Side-chain recognition between a nanobody and a viral protein

The target was a nucleotide modification associated domain-containing protein from Prokaryotic dsDNA virus sp., possibly a single domain of it.

Target sequence: MTDQTFHTALKEMAELHDKKNLDYGTDEDPFANVRASEEFGIPAWLGAIVRANDKMSRLKTFAKKRQLANESVEDSLLDLANYAVIALVLYRQAEAIHGREAPEVNG

Starting nanobody, numbered sequentially along the chain: QVQLVESGGGLVRTGGSLRLSCAASGSITKIFFAKWYRQAPGLQREWIATIISIGVTYYASSVEGRFTGSRENEETVYLYLNNLEPEDTAVYYCEVLDHDSLQLYWGQGTQVTVSS

In silico complex, binder last:
Amino acid sequence: MTDQTFHTALKEMAELHDKKNLDYGTDEDPFANVRASEEFGIPAWLGAIVRANDKMSRLKTFAKKRQLANESVEDSLLDLANYAVIALVLYRQAEAIHGREAPEVNG
Amino acid sequence: QVQLVESGGGLVRTGGSLRLSCAASGSITKIFFAKWYRQAPGLQREWIATIISIGVTYYASSVEGRFTGSRENEETVYLYLNNLEPEDTAVYYCEVLDHDSLQLYWGQGTQVTVSS
């Protein structure tokens, strides 16, 4: 039953990701971040990590103020999880293409 | 429209230090990524540092160990120039990617002059 609760959360995470990609009226588009990062010579997976950190910063603010709505906290947690998975996918994609370890930063 | 302003340059003696500032305003709401470049007279523009908002920084070998980049807040990044040498004399430029618009912006540059 614990595994089923965890898997239910994963399904919600995936559904949120899919909905945001279909609904361009939302504030965030993960693929726009990916493209922008690469155009600046910054690996796309690092761009996703920066977006995850934005969600972490929001969670820190919520914890400090103690007046935060649960809906807002859940959305930030789901977004954080989604950006981590996106970063993983992008990291694997880059490694499969290059067969190398360290990301490049181009000036 | 000026949306990105470098400051903190000036004249300093060899071995001295300066802090350069790159400040966003106007349409730039939050700095996503920032890069520092410099251009000495008669030379091509040289990348010197990349600052990623999560505290990850990269440096050109010519300045590593002497220059330090940091993010002050969402609108401001710094470049600390230490142990300056005459060869560091240049106009220093900041380039940023805006977090929301995903547009690239350049500043006008700030002059750093290192005297013997």

All structures and binding outcomes here were computed rather than measured.

The first trial changed the nanobody's phenylalanine 33 to tyrosine in CDR1, tyrosine 58 to histidine in CDR2 and histidine 99 to tyrosine in CDR3. Predicted binding was about the same. Residue 33 traded the target's Ser37 for Phe40 while keeping Ile42, and residue 58 stayed against target Val105. Tyr99 reached target Val50 but lost the histidine's hydrogen bonds to Arg51 and Asp54. Gains and losses may have cancelled, and the starting design remained the running best.

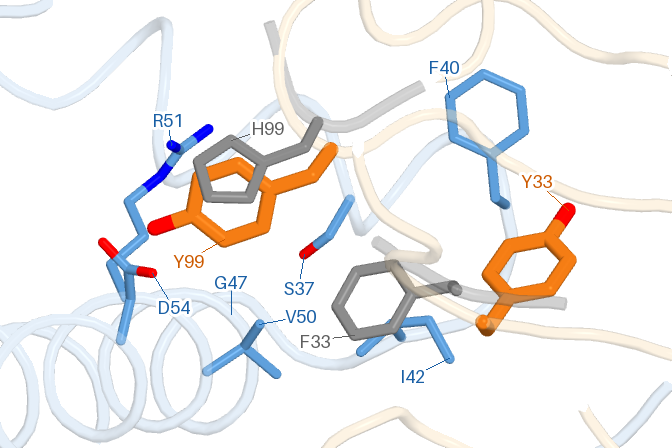
Histidine 99 to tyrosine and phenylalanine 33 to tyrosine near target Phe40, Ile42, Val50, Arg51 and Asp54, with old side chains gray, new ones orange and target residues blue. Throughout, dashed lines are the polar contacts of just the one model drawn; a bond that most other predictions lack is treated as absent in the text.

The second trial changed leucine 104 to arginine in CDR3, and predicted binding was stronger. Like the leucine, the arginine lay against target Phe40, and the binder's Lys35 and Glu95 now joined it there. Arginine can cover an aromatic ring while offering a polar tip, and in later models it hydrogen-bonded to the backbone of target Glu39. This variant became the running best.

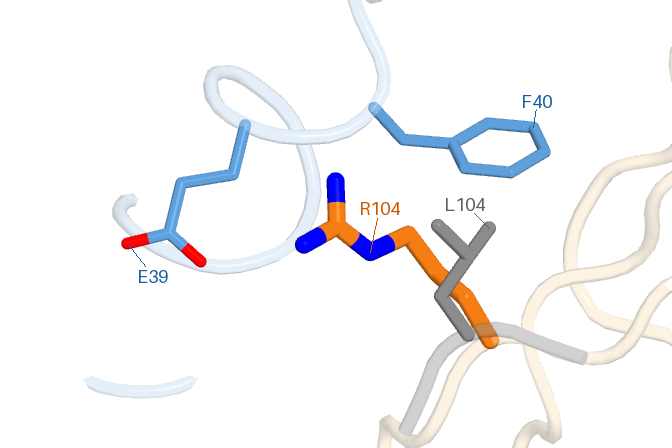
Leucine 104 to arginine beside target Glu39 and Phe40.

The third trial combined isoleucine 54 to valine in CDR2 with glutamate 95 to valine and histidine 99 to glutamine in CDR3. Predicted binding weakened. Val95 still touched target Phe40, but the shorter Val54 kept Asn53 and lost Val50. Gln99 retained a hydrogen bond to target Asp54 while losing those to Arg51. A looser fit along this target helix was a plausible cause, and the substitutions were dropped.

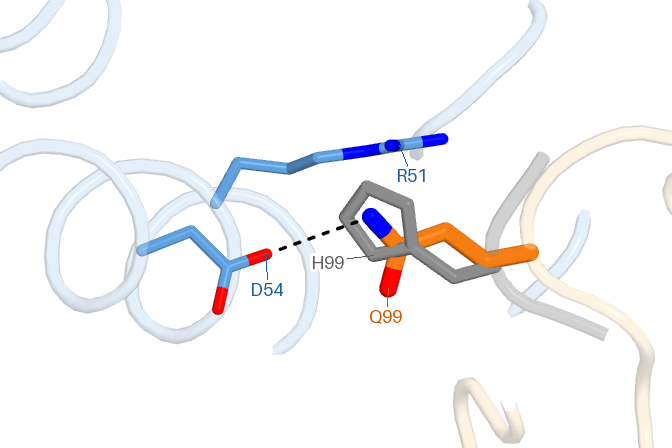
Histidine 99 to glutamine beside target Arg51 and Asp54.

In the fourth trial, lysine 35 to tryptophan in CDR1 made predicted binding far weaker. The lysine had rested on target Phe40 and hydrogen-bonded to its backbone. The variant could not be placed reliably, but a bulky indole would probably struggle to reproduce that slender reach. Lysine stayed.

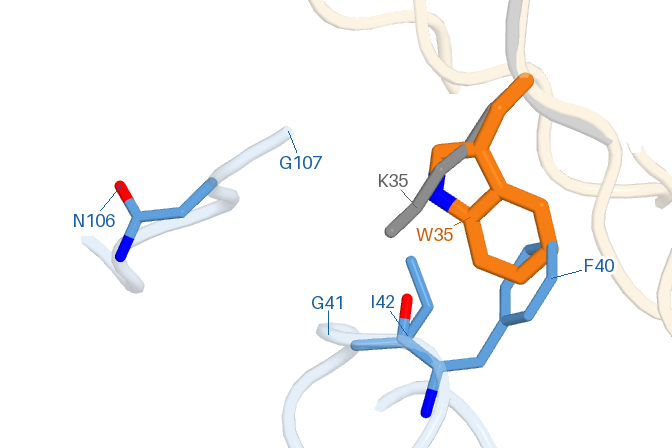
Lysine 35 to tryptophan, laid onto the earlier pose, near target Phe40, Gly41 and Ile42.

The fifth trial changed tyrosine 58 to arginine in CDR2, and histidine 99 to phenylalanine and leucine 102 to glutamate in CDR3. The result was stronger predicted binding. Phe99 gave up the histidine's side-chain hydrogen bonds but kept the backbone bond to target Arg51, and its ring spread across Val34, Ala36, Ser37, Gly47 and Val50. Arg58 left target Val105, while Glu102 kept Ala36 and lost Ala32. Burial of the nonpolar ring may have helped, although no substitution was tested separately. All three entered the running best.

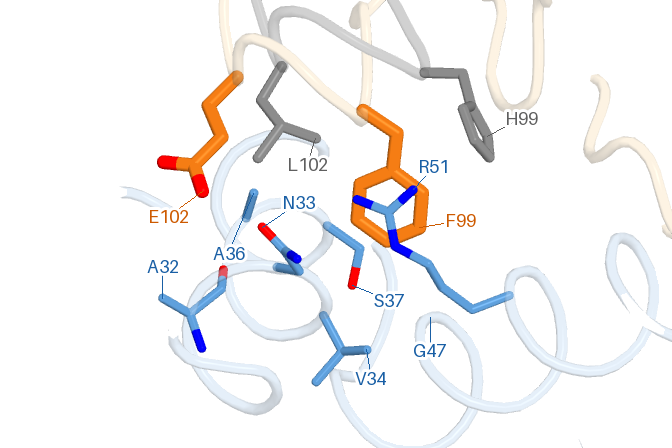
Histidine 99 to phenylalanine and leucine 102 to glutamate among target Val34, Ala36, Ser37, Gly47 and Arg51.

The sixth trial changed serine 53 to arginine in CDR2. Predicted binding became far weaker, and the substitution was rejected. The serine had only grazed target Val50, and no dependable pose emerged for the variant. A long, charged side chain may have been hard to accommodate beside that nonpolar residue.

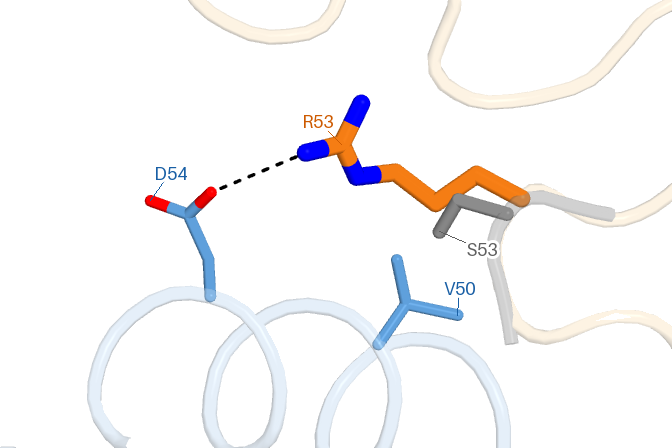
Serine 53 to arginine near target Val50 and Asp54.

The seventh trial brought together threonine 50 to lysine in CDR2 with valine 96 to serine and aspartate 100 to threonine in CDR3. Predicted binding was much weaker, so none was kept. Thr50 and Val96 had only brushed target Val105 and Phe40, respectively, whereas Asp100 had formed a salt bridge with target Arg51. Threonine could not supply that charge, but without a trustworthy model of the complex the cause remained open.

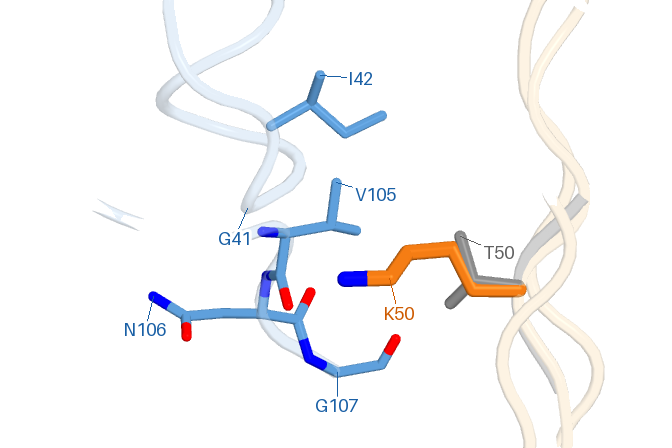
Threonine 50 to lysine, laid onto the earlier pose, near target Ile42, Val105 and Gly107.

In the eighth trial, lysine 30 to glycine in CDR1, isoleucine 54 to valine and aspartate 100 to arginine gave far weaker predicted binding. Lys30 had paired with target Asp54, despite lying near the target's like-charged Arg58, and Ile54 had covered Leu46, Val50 and Asn53. The new pose was uncertain. Removing both salt-bridge partners and putting a positive charge near target Arg51 probably spoiled the charge match. The running best stood.

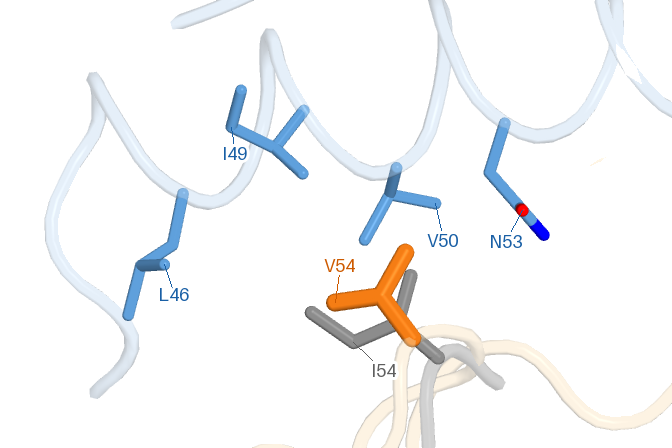
Isoleucine 54 to valine near target Leu46, Val50 and Asn53.

The ninth trial changed phenylalanine 33 to leucine, isoleucine 54 to serine and valine 96 to alanine. Predicted binding weakened greatly, and the set was discarded. Phe33 had touched target Ser37, Phe40, Ile42 and Val50, while Val96 had made little contact. No convincing pose was found, though a small polar serine seemed a poor replacement for isoleucine over target Leu46 and Val50.

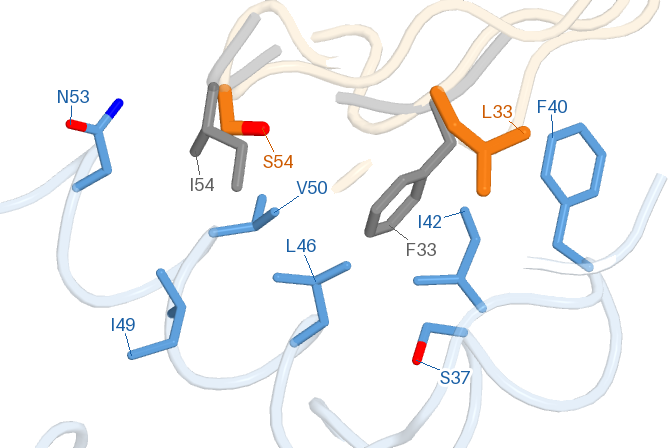
Phenylalanine 33 to leucine and isoleucine 54 to serine, laid onto the earlier pose, near target Phe40, Ile42, Leu46 and Val50.

The tenth trial changed phenylalanine 99 to tyrosine, aspartate 100 to leucine and arginine 104 to lysine, all in CDR3. Predicted binding was far weaker. Tyr99 kept the backbone bond to target Arg51 but lay against Arg51 and Asp54 instead of the phenylalanine's broad patch. Leu100 lost the salt bridge to Arg51, and Lys104 stayed on target Phe40 without the hydrogen bond to Glu39. Tyr99 had appeared in the neutral first trial, so these losses may have acted together. None was carried forward.

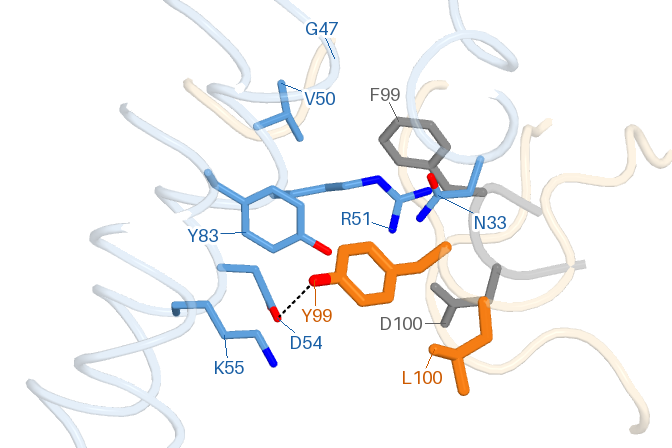
Phenylalanine 99 to tyrosine and aspartate 100 to leucine near target Val50, Arg51 and Asp54.

The eleventh trial combined phenylalanine 33 to tyrosine, threonine 50 to isoleucine and arginine 104 to leucine. This left predicted binding far weaker, and the running best was retained. The variant had no reliable pose. Leucine reversed the second trial's substitution and could not make the side-chain hydrogen bond to target Glu39, but the changes facing Ile42 and Val105 could also have contributed.

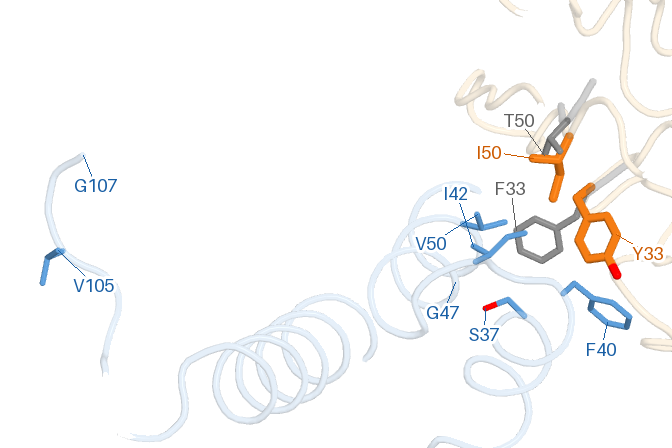
Phenylalanine 33 to tyrosine and threonine 50 to isoleucine near target Phe40, Ile42 and Val105.

With isoleucine 52 to asparagine in CDR2, the twelfth trial produced much weaker predicted binding. The isoleucine had rested against target Ile42. Although the variant's placement was uncertain, a polar amide would be expected to suit that hydrocarbon surface poorly. Isoleucine stayed.

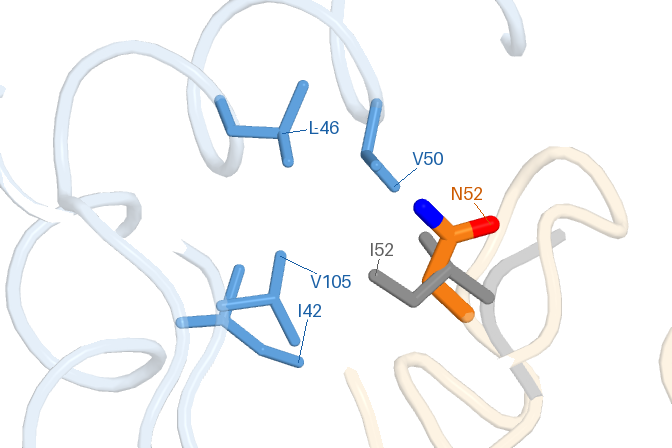
Isoleucine 52 to asparagine, laid onto the earlier pose, near target Ile42, Leu46 and Val50.

The thirteenth trial changed threonine 50 to valine, and predicted binding was far weaker. Threonine's slight contact with target Val105 did not explain this, and the variant yielded no credible pose. Valine has nearly the same shape, so the hydroxyl may have mattered, perhaps within the nanobody itself. Lysine and isoleucine also lack it. Threonine was kept.

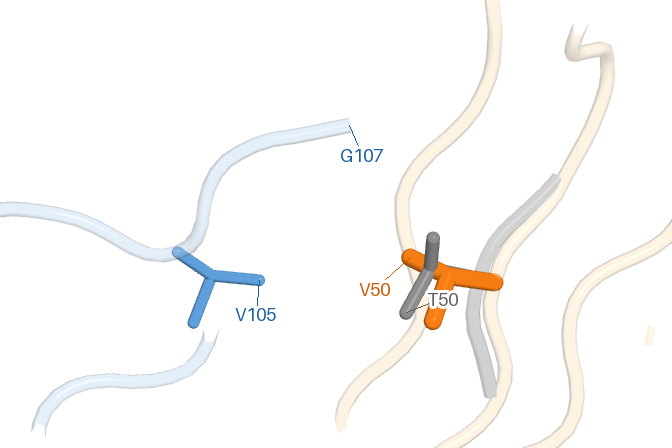
Threonine 50 to valine, laid onto the earlier pose, near target Val105 and Gly107.

The fourteenth trial changed isoleucine 28 to phenylalanine and phenylalanine 33 to alanine in CDR1, and threonine 57 to isoleucine in CDR2. Predicted binding strengthened. Residues 28 and 57 made no consistent target contact before or after. Ala33 kept only target Phe40, but the binder's Phe32 gained Ser37, Gly47 and Arg51 while leaving Asp54. The binder's Glu74 also no longer lay close to the like-charged target Asp54. Removing one ring may have let its neighbor settle, though the substitutions were not separated. All three joined the running best.

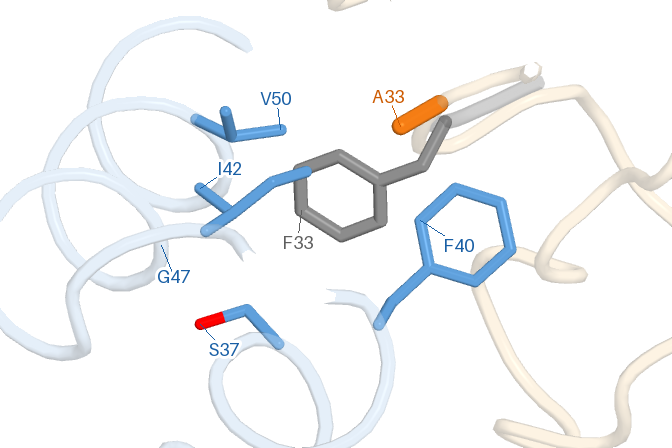
Phenylalanine 33 to alanine near target Ser37, Phe40, Ile42 and Val50.

The fifteenth trial changed isoleucine 52 to valine and isoleucine 54 to proline in CDR2, and leucine 97 to glutamate in CDR3. Far weaker predicted binding followed, and the set was dropped. The original residues had covered target Ile42 and Leu46, Val50 and Asn53, and Phe40, respectively. The pose was unresolved, but shorter side chains, a constrained loop and a charge beside Phe40 could each have disturbed this largely nonpolar fit.

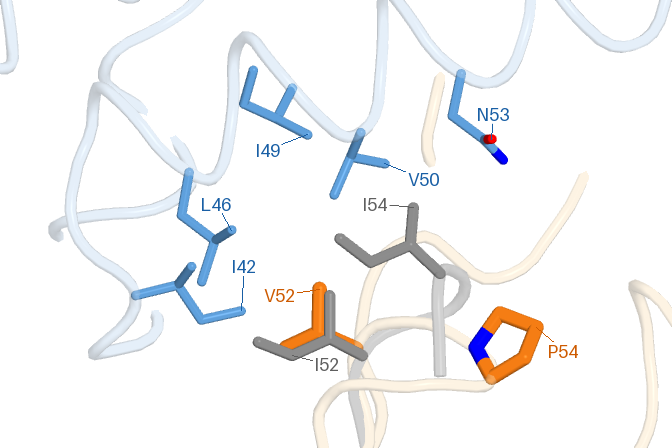
Isoleucine 52 to valine and isoleucine 54 to proline, laid onto the earlier pose, near target Ile42, Leu46, Val50 and Asn53.

In the sixteenth trial, isoleucine 54 to valine, valine 96 to threonine and phenylalanine 99 to tryptophan made predicted binding weaker. Val54 again lost target Val50, while residue 96 still only skimmed Phe40. Trp99 touched target Val50, Arg51 and Asp54, as Phe99 did in the running best, but lacked the backbone bond to Arg51. The larger ring apparently offered no compensation, and none of these was kept.

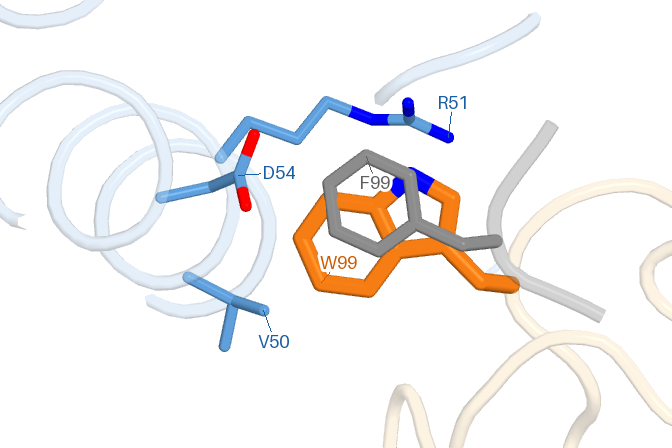
Phenylalanine 99 to tryptophan against target Val50, Arg51 and Asp54.

The seventeenth trial changed phenylalanine 32 to tyrosine and alanine 34 to serine in CDR1, with phenylalanine 99 to glycine. Predicted binding was much weaker. Tyr32 gained a hydrogen bond to target Arg51 but lost Ser37 and Gly47, and residue 34 remained marginal to Phe40. Gly99 preserved the backbone bond to Arg51 with no side chain to pack. Hydrogen bonds seemed unable to replace the lost ring contacts, and the running best stood.

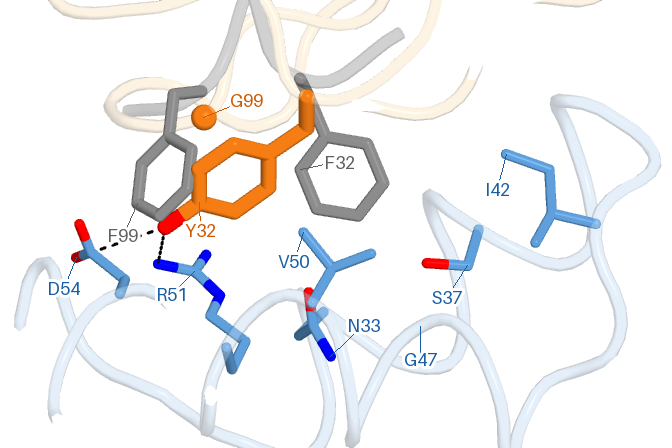
Phenylalanine 32 to tyrosine and phenylalanine 99 to glycine near target Ser37, Gly47, Val50 and Arg51.

The eighteenth trial changed glutamine 103 to arginine in CDR3, leaving predicted binding essentially unchanged. Neither side chain made a sustained target contact, which probably explained the indifference. Glutamine was retained.

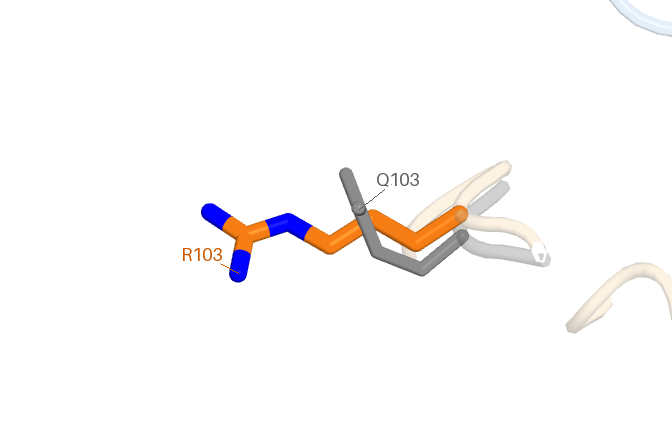
Glutamine 103 to arginine, with no target residue close enough to be drawn.

The best design overall came from the fourteenth trial and carried Phe28, Ala33, Ile57, Arg58, Phe99, Glu102 and Arg104. Its predicted binding was far stronger than that of the starting nanobody, and its interface was modelled with moderate confidence.

Final sequence: QVQLVESGGGLVRTGGSLRLSCAASGSFTKIFAAKWYRQAPGLQREWIATIISIGVIRYASSVEGRFTGSRENEETVYLYLNNLEPEDTAVYYCEVLDFDSEQRYWGQGTQVTVSS

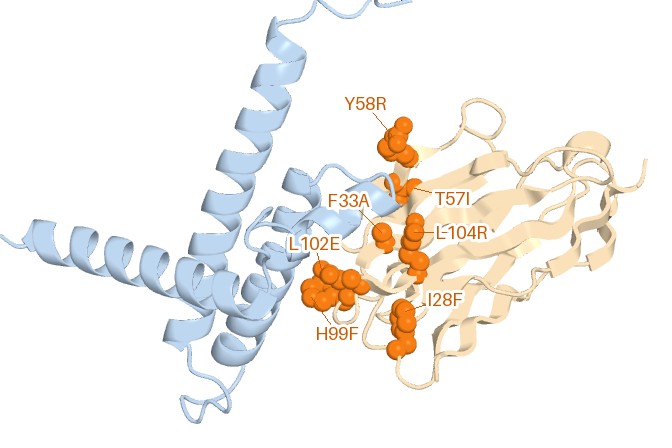
The final complex, with the target pale blue, the binder pale orange and side chains that differ from the start as orange spheres.

The predictions favored a binder that covered the target's helical face with nonpolar side chains and matched the nearby charges. Target Phe40 was enclosed by the binder's Ala33, Lys35, Glu95, Leu97 and Arg104, with the long lysine and arginine also bonding to the target backbone. Phenylalanines at binder positions 32 and 99 suited target Val50 and Arg51, and isoleucines at 52 and 54 suited Ile42, Leu46 and Val50. Binder Lys30 paired with target Asp54, and an acidic CDR3 residue with Arg51, a role that Glu102 filled in the final model.

Single substitutions argued against tryptophan at binder position 35, asparagine at 52, arginine at 53 and even valine for Thr50. Less directly, because they came in combinations, the predictions disfavored shortening Ile54, removing the charge of Lys30 or Asp100, and giving up the ring at position 99.